# Reading a nanobody interface with a plasmid stabilization protein

A histidine lay in a loop of the target, just after a methionine and a proline, offering a ring to lean against and a backbone to hydrogen-bond with. Tyrosines on nearby strands and an arginine on a helix added to the site. The target was a plasmid stabilization system protein from Gammaproteobacteria, and the binder was a nanobody.

Target sequence: MRGYRLSPQAEQTLEDVISWTIEHFGVGQAERYKDQLISRLAELAANEMPHGLTCSGLLAGQRDVVDLEYYREGRHYIIYRNTFDEILVLDFVHGSRDLKAILDELS

Starting binder: QVQLVESGGGLVQAGGSLRLSCAASGFTFDGLFVYWYRQAPGKEREWVAAIDLPIGITEYADSVKGRFTISRDNAKNTVYLQMNSLKPEDTAVYYCYVDYGGNYWGQGTQVTVSA

This is the structural model for those sequences.
Amino acid sequence: MRGYRLSPQAEQTLEDVISWTIEHFGVGQAERYKDQLISRLAELAANEMPHGLTCSGLLAGQRDVVDLEYYREGRHYIIYRNTFDEILVLDFVHGSRDLKAILDELS
Amino acid sequence: QVQLVESGGGLVQAGGSLRLSCAASGFTFDGLFVYWYRQAPGKEREWVAAIDLPIGITEYADSVKGRFTISRDNAKNTVYLQMNSLKPEDTAVYYCYVDYGGNYWGQGTQVTVSA
Repeated sequence: MRGYRLSPQAEQTLEDVISWTIEHFGVGQAERYKDQLISRLAELAANEMPHGLTCSGLLAGQRDVVDLEYYREGRHYIIYRNTFDEILVLDFVHGSRDLKAILDELS
Repeated sequence: QVQLVESGGGLVQAGGSLRLSCAASGFTFDGLFVYWYRQAPGKEREWVAAIDLPIGITEYADSVKGRFTISRDNAKNTVYLQMNSLKPEDTAVYYCYVDYGGNYWGQGTQVTVSA
């Protein structure tokens, strides 16, 4: 079964998201949201429906990003590389942020 | 109650066109992706097109690129799939799908393309 792996940045961001959710909505909501995000990662890694979209449209062909995808789950975009062996999660980006600017910086 | 209803399917000759609709009720199309899938008899459901509604990025399966266009009408809370230059292999039940804290599928609309 194909799996997922979190980059160091993605691990830190996930911890930050969970901490913020605990502070504002409590432990129960934070645990449910963490489970929601983790379940989606497993589904994306297993090539279950739905799949993410390629980031090439966001970057207007500035770079070869054919394996770079994104998916909106809850309040965050999941940014990941979709490789033969796994998905590598690069970061979680809150939906209010400028995704194009953030993707430009990842390159 | 969150619901998706597809419509616009029918019988059409090869080379013809149809416009499918996916109307949402119980929520507003915003902040999410909308997908079109199709399933032909005896085959697995396959992805056709998707739109990132906040940004407007669209993607298409290779088999439909250049022939199908996905779009939205904010005033009607509806996403469309314009299907041009239809081929017999496009015959299927077409479904729309969203992830809105859960998996939501419409009931599907039949498209039949005769040779």

All structures and binding outcomes here were computed, with no affinity measurements behind them. Numbering runs sequentially along each chain rather than following an antibody scheme. Every substitution was made in the binder, on the best design so far, called the template.

## 1. D52I and Y97W

One would expect this variant to bind far more weakly than the starting template. D52 in CDR2 had hydrogen-bonded to target Y70, which isoleucine's side chain cannot do, and Y97 in CDR3 had rested on target P50. The variant could not be placed reliably, leaving its contacts unknown.

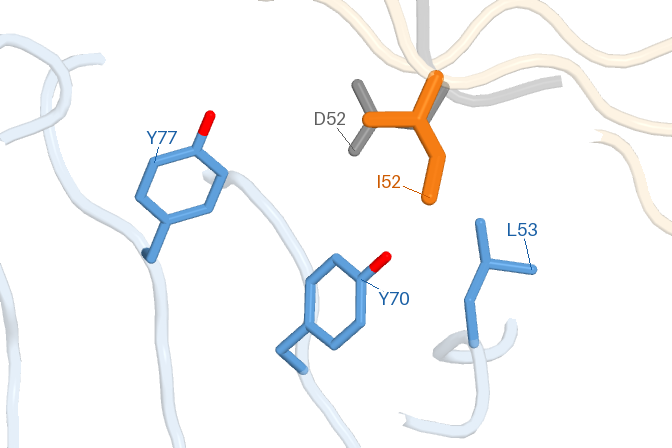
D52I beside target L53, Y70 and Y77, with the old side chain gray, the new one orange and target residues blue. These views use one predicted model apiece and draw its polar contacts as dashes; a bond that most other predictions lack is treated as absent in the text.

## 2. E59Y and D99N

By the model's reckoning, this variant was a weaker binder. E59 in CDR2 had hydrogen-bonded to target T54, and D99 in CDR3 had formed a salt bridge with target R40. No dependable structure emerged, but losing either carboxylate could have mattered.

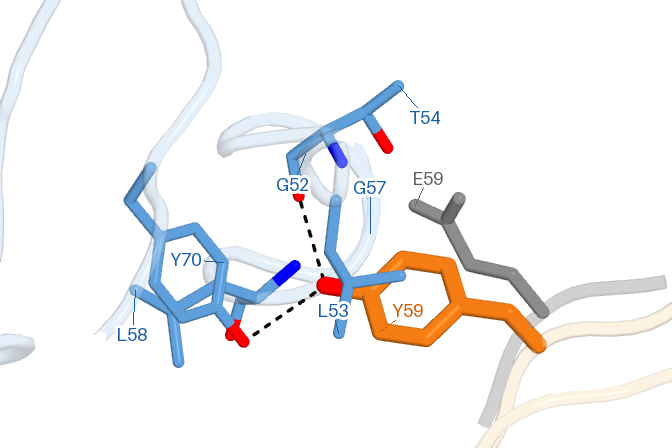
E59Y near target L53, T54 and Y70.

## 3. F33L and N103I

With these substitutions, the target was predicted to find the binder a looser partner. F33 in CDR1 had touched target L53, Y70, Y71, R72 and Y77; the smaller leucine no longer reached Y70 or Y77. Position 103 in CDR3 only grazed target R40 either way.

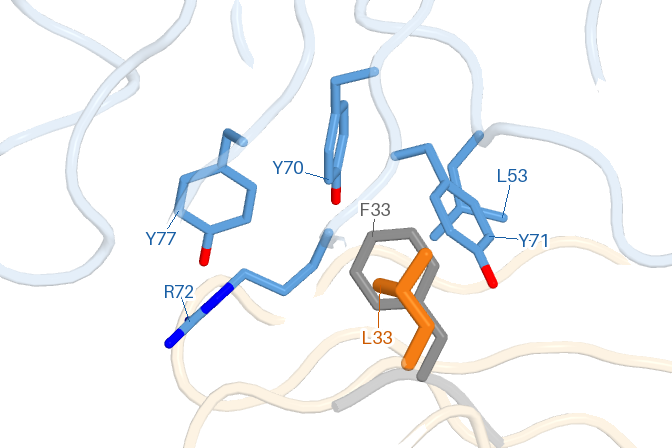
F33L among target L53, Y70, Y71, R72 and Y77.

## 4. Y35R and P54R

Following these substitutions, the binder was predicted to bind much more weakly. Y35 in CDR1 had lain against target P50 and H51 and hydrogen-bonded to the H51 backbone, while P54 in CDR2 had skimmed target R72 and Y77. The binding geometry became uncertain, though a flexible, charged arginine seemed a poor replacement for the ring at 35.

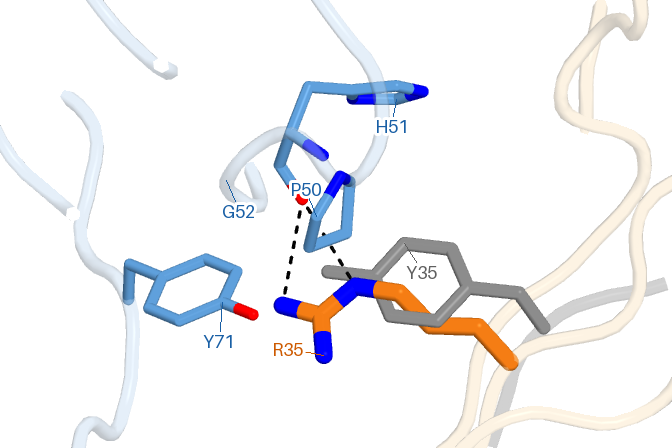
Y35R near target P50, H51 and Y71.

## 5. I55L and I57V

Predicted binding improved after these CDR2 substitutions, and the variant became the template. L55 kept its contact with target L58 but lost L99, while V57 touched target G57 and L58 as isoleucine had. Both stayed nonpolar, and the contacts did not explain the gain.

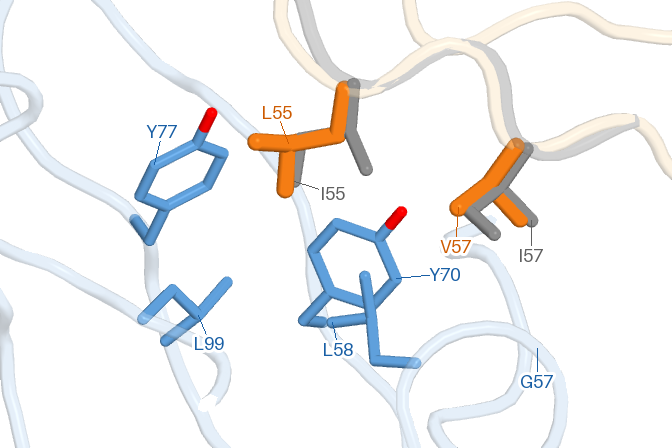
I55L and I57V near target G57, L58 and L99.

## 6. G31Y and Y97L

Modeling suggested that the binder gained affinity, and both substitutions were carried forward. In CDR1, Y31 lay against target R72, which glycine had hardly reached. L97 still covered target P50, and binder N103 gained a hydrogen bond to the target M49 backbone. The added ring or that bond could have helped.

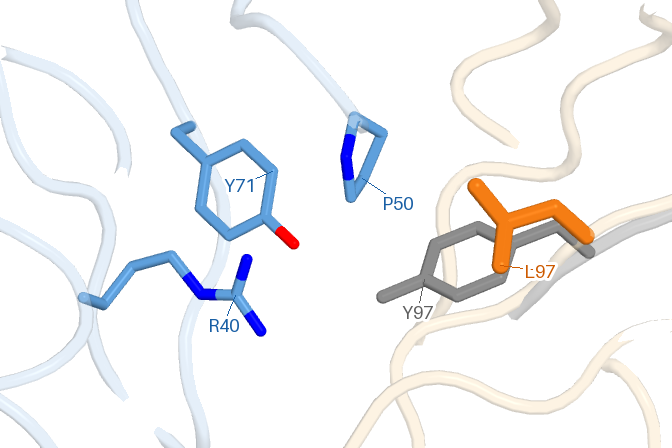
Y97L beside target R40, P50 and Y71.

## 7. F33L and D99R

This variant was expected to bind more weakly than the new template. L33 retained only target L53 and Y71. R99 formed salt bridges with target E43 and E73, but placed positive charge beside target R40, which also lost a hydrogen bond with binder N103. The new salt bridges apparently did not offset the losses.

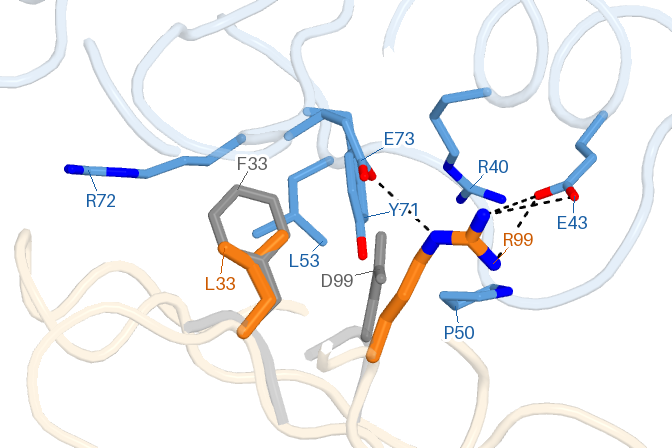
D99R and F33L with target R40, E43, L53, Y71 and E73.

## 8. Y31F and F33E

The model rated this variant a far weaker binder. F31 still contacted target R72. E33 hydrogen-bonded to the R72 backbone but gave up target Y70, Y71 and Y77. A charge in this largely aromatic patch was the likelier cause, though it was not tested alone.

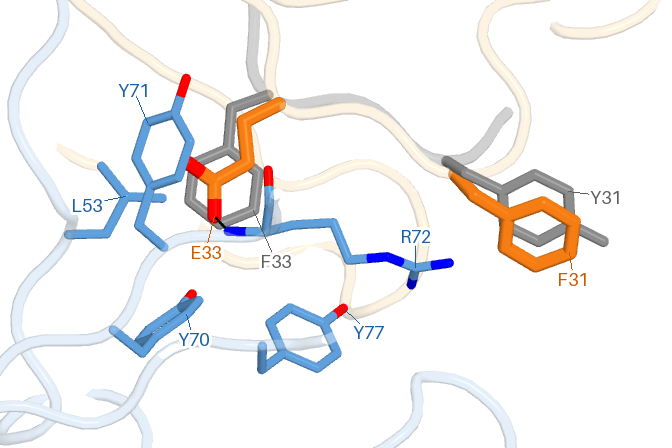
F33E and Y31F near target L53, Y70, Y71, R72 and Y77.

## 9. D99E and N103W

Engineering in this pair was predicted to make the binder a much looser partner. The longer E99 preserved the salt bridge to target R40 but lost aspartate's hydrogen bond and packing with target Y71. W103 leaned on target R40 and P50, replacing asparagine's hydrogen bonds to R40 and M49. Keeping the charge did not appear sufficient.

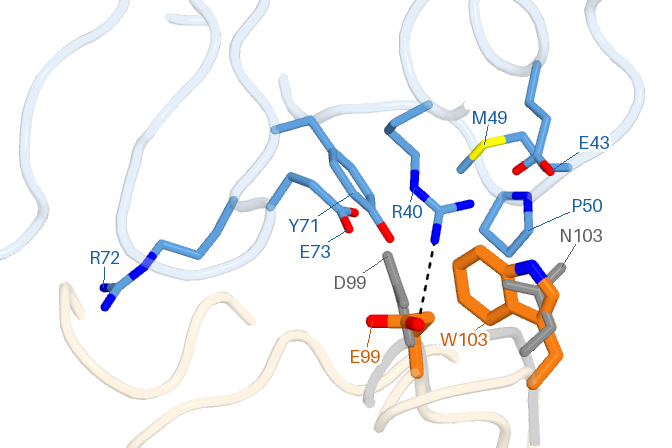
D99E and N103W among target R40, M49, P50 and Y71.

## 10. F33L and E59D

After these substitutions, computed binding was weaker. L33 again missed target Y70 and Y77. D59, one carbon shorter than glutamate, only brushed target T54, losing the hydrogen bonds there and the contact with target L53. Reach therefore seemed to matter at 59.

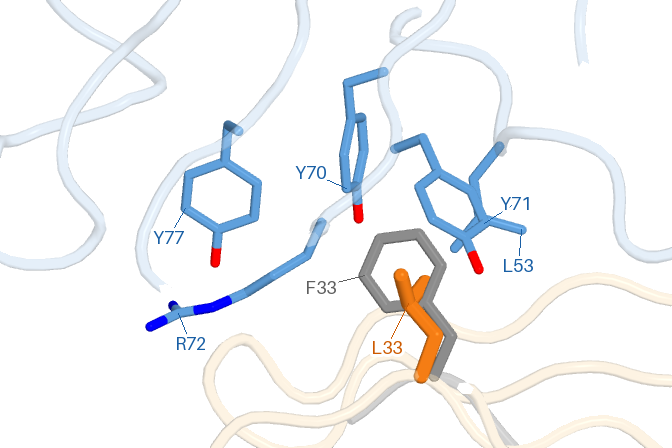
F33L facing target L53, Y70, Y71, R72 and Y77.

## 11. D52I and G101L

Predicted binding fell sharply with this pair. G101 in CDR3 had made only glancing contact with target Q36, and the variant gave no trustworthy arrangement. Both variants carrying D52I had fared poorly, suggesting, without isolating it, a need for the hydrogen bond to target Y70.

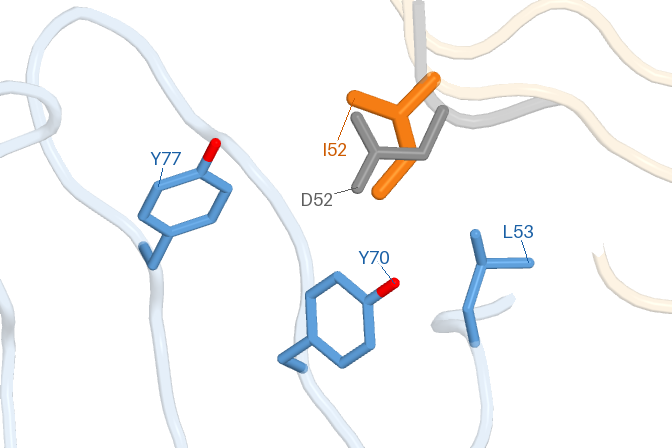
D52I near target L53, Y70 and Y77.

## 12. D99Q and N103D

Modeling suggested that the binder lost much of its affinity. Q99 hydrogen-bonded to target R40 and Y71, but a neutral amide could not form the salt bridge. D103 lost asparagine's hydrogen bonds and scarcely met target M49 and P50. Moving the negative charge from 99 to 103 apparently did not preserve its benefit.

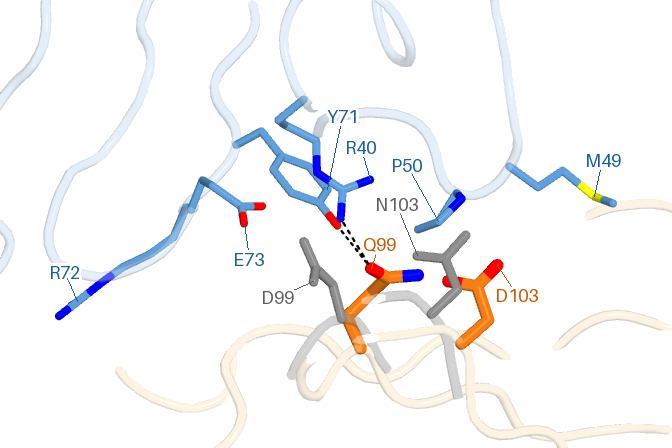
D99Q and N103D near target R40, M49, P50 and Y71.

## 13. F33L and L53A

One would expect this variant to bind more tightly, and it became the template. L33 touched target L53, Y71 and R72. Binder position 53, in CDR2, had no lasting target contact before or after. However, binder L55 now reached target Y70 and Y77, the rings that F33 had covered, and binder V57 traded target G57 for target L53.

F33L had appeared earlier only in variants predicted to be weaker. Alanine may have let CDR2 settle into the space the phenylalanine left, although L53A was never tried alone.

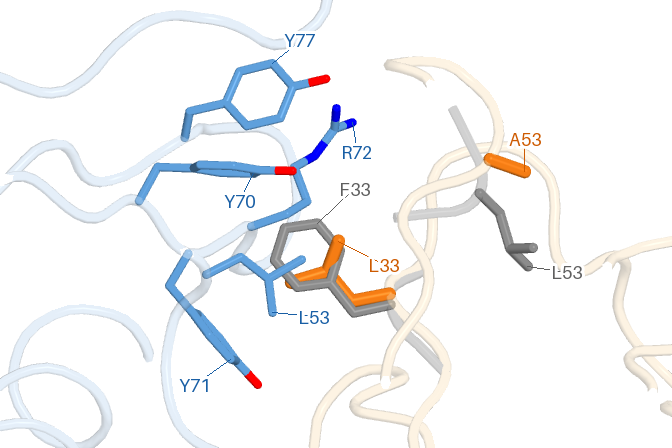
F33L and L53A near target L53, Y70, Y71, R72 and Y77.

## 14. Y31I and Y35R

By the model's reckoning, this variant was a far weaker binder than the updated template. It removed the rings that had met target R72, P50 and H51. With no reliable placement, the damage could not be divided between the positions.

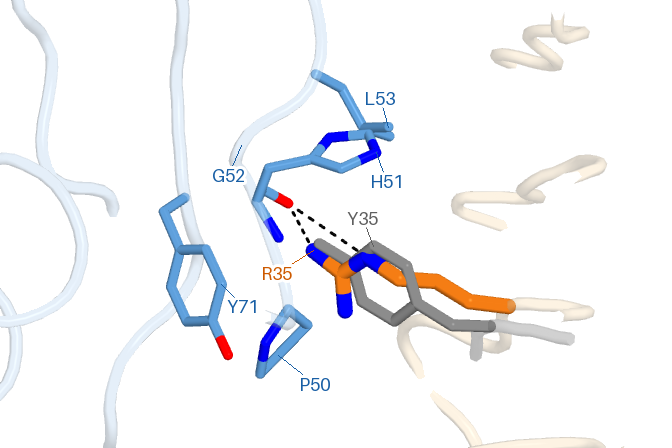
Y35R beside target P50, H51 and L53.

## 15. Y31T and Y35L

Given these substitutions, the target was expected to find the binder a much looser partner. The new contacts were uncertain. Threonine offered less surface for target R72, and leucine, though nonpolar, lacked a hydroxyl for the target H51 backbone.

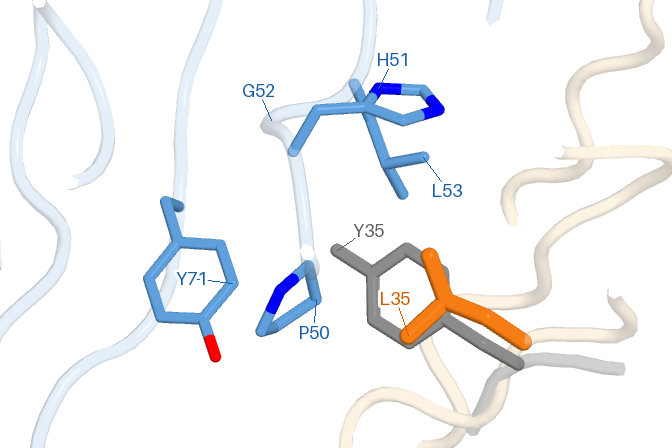
Y35L beside target P50, H51 and L53.

## 16. Y31G and D99Y

Following this pair, modelled binding was much weaker. G31 all but lost target R72. Y99 spread across target R40, E43, P50 and E73 and hydrogen-bonded to E43, but the salt bridge and binder N103's hydrogen bond to R40 disappeared. Broader contact at 99 did not seem to compensate.

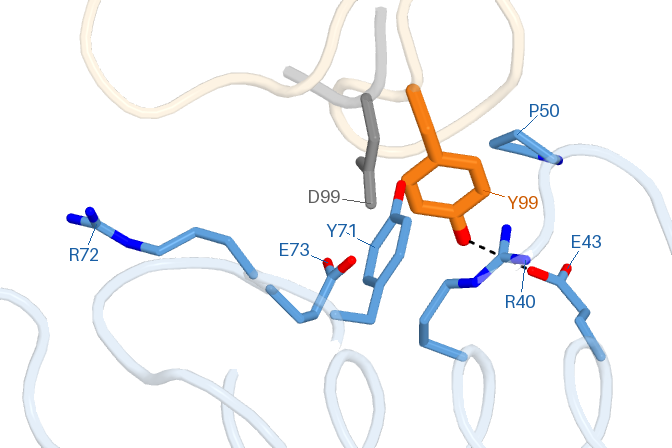
D99Y among target R40, E43, P50 and E73.

## 17. Y35G and A50V

Predicted binding was greatly reduced after these substitutions. Glycine removed the side chain that had met target P50 and H51, while A50 in CDR2 had only skimmed target L53. The complex could not be modelled with confidence, but the extra bulk of valine apparently did not replace the missing ring.

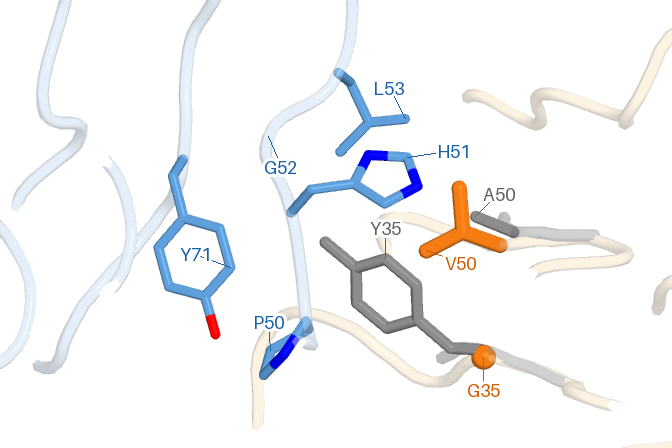
Y35G and A50V near target P50, H51 and L53.

## The resulting design

Variant 13 was the best overall, carrying G31Y, F33L, L53A, I55L, I57V and Y97L. It was predicted to bind far better than the starting design, with a confidently modelled interface.

Final binder: QVQLVESGGGLVQAGGSLRLSCAASGFTFDYLLVYWYRQAPGKEREWVAAIDAPLGVTEYADSVKGRFTISRDNAKNTVYLQMNSLKPEDTAVYYCLVDYGGNYWGQGTQVTVSA

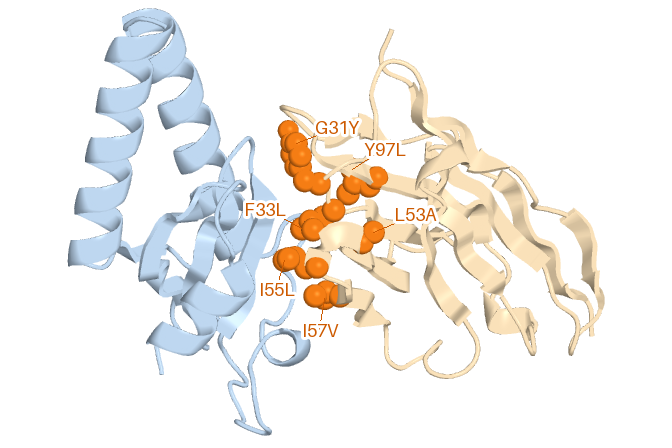
The final complex, with the target pale blue, the binder pale orange and the substituted side chains as orange spheres.

## What this target wants

Because substitutions came in pairs, preferences at single positions remained inferences. The predictions favored a polar set of binder side chains: tyrosine at 35 for target P50 and H51, aspartate at 52 for target Y70, glutamate at 59 to reach target T54, and aspartate at 99 for target R40 and Y71. Asparagine at 103 linked target R40 and the M49 backbone.

Around these, the predictions favored close packing: tyrosine at 31 on target R72, leucine at 97 on target P50, and aliphatic residues at 33, 55 and 57 over target L53, L58 and the strand tyrosines. Leucine at 33 was favored only alongside alanine at binder position 53. The framework residues Y37, W47 and W105, never varied, covered target M49 and H51.

The predictions argued against replacing binder Y35, D52 or D99, shortening E59, or putting a charge at 33. Even a new salt bridge or a larger side chain appeared a poor trade when it displaced well-placed polar contacts.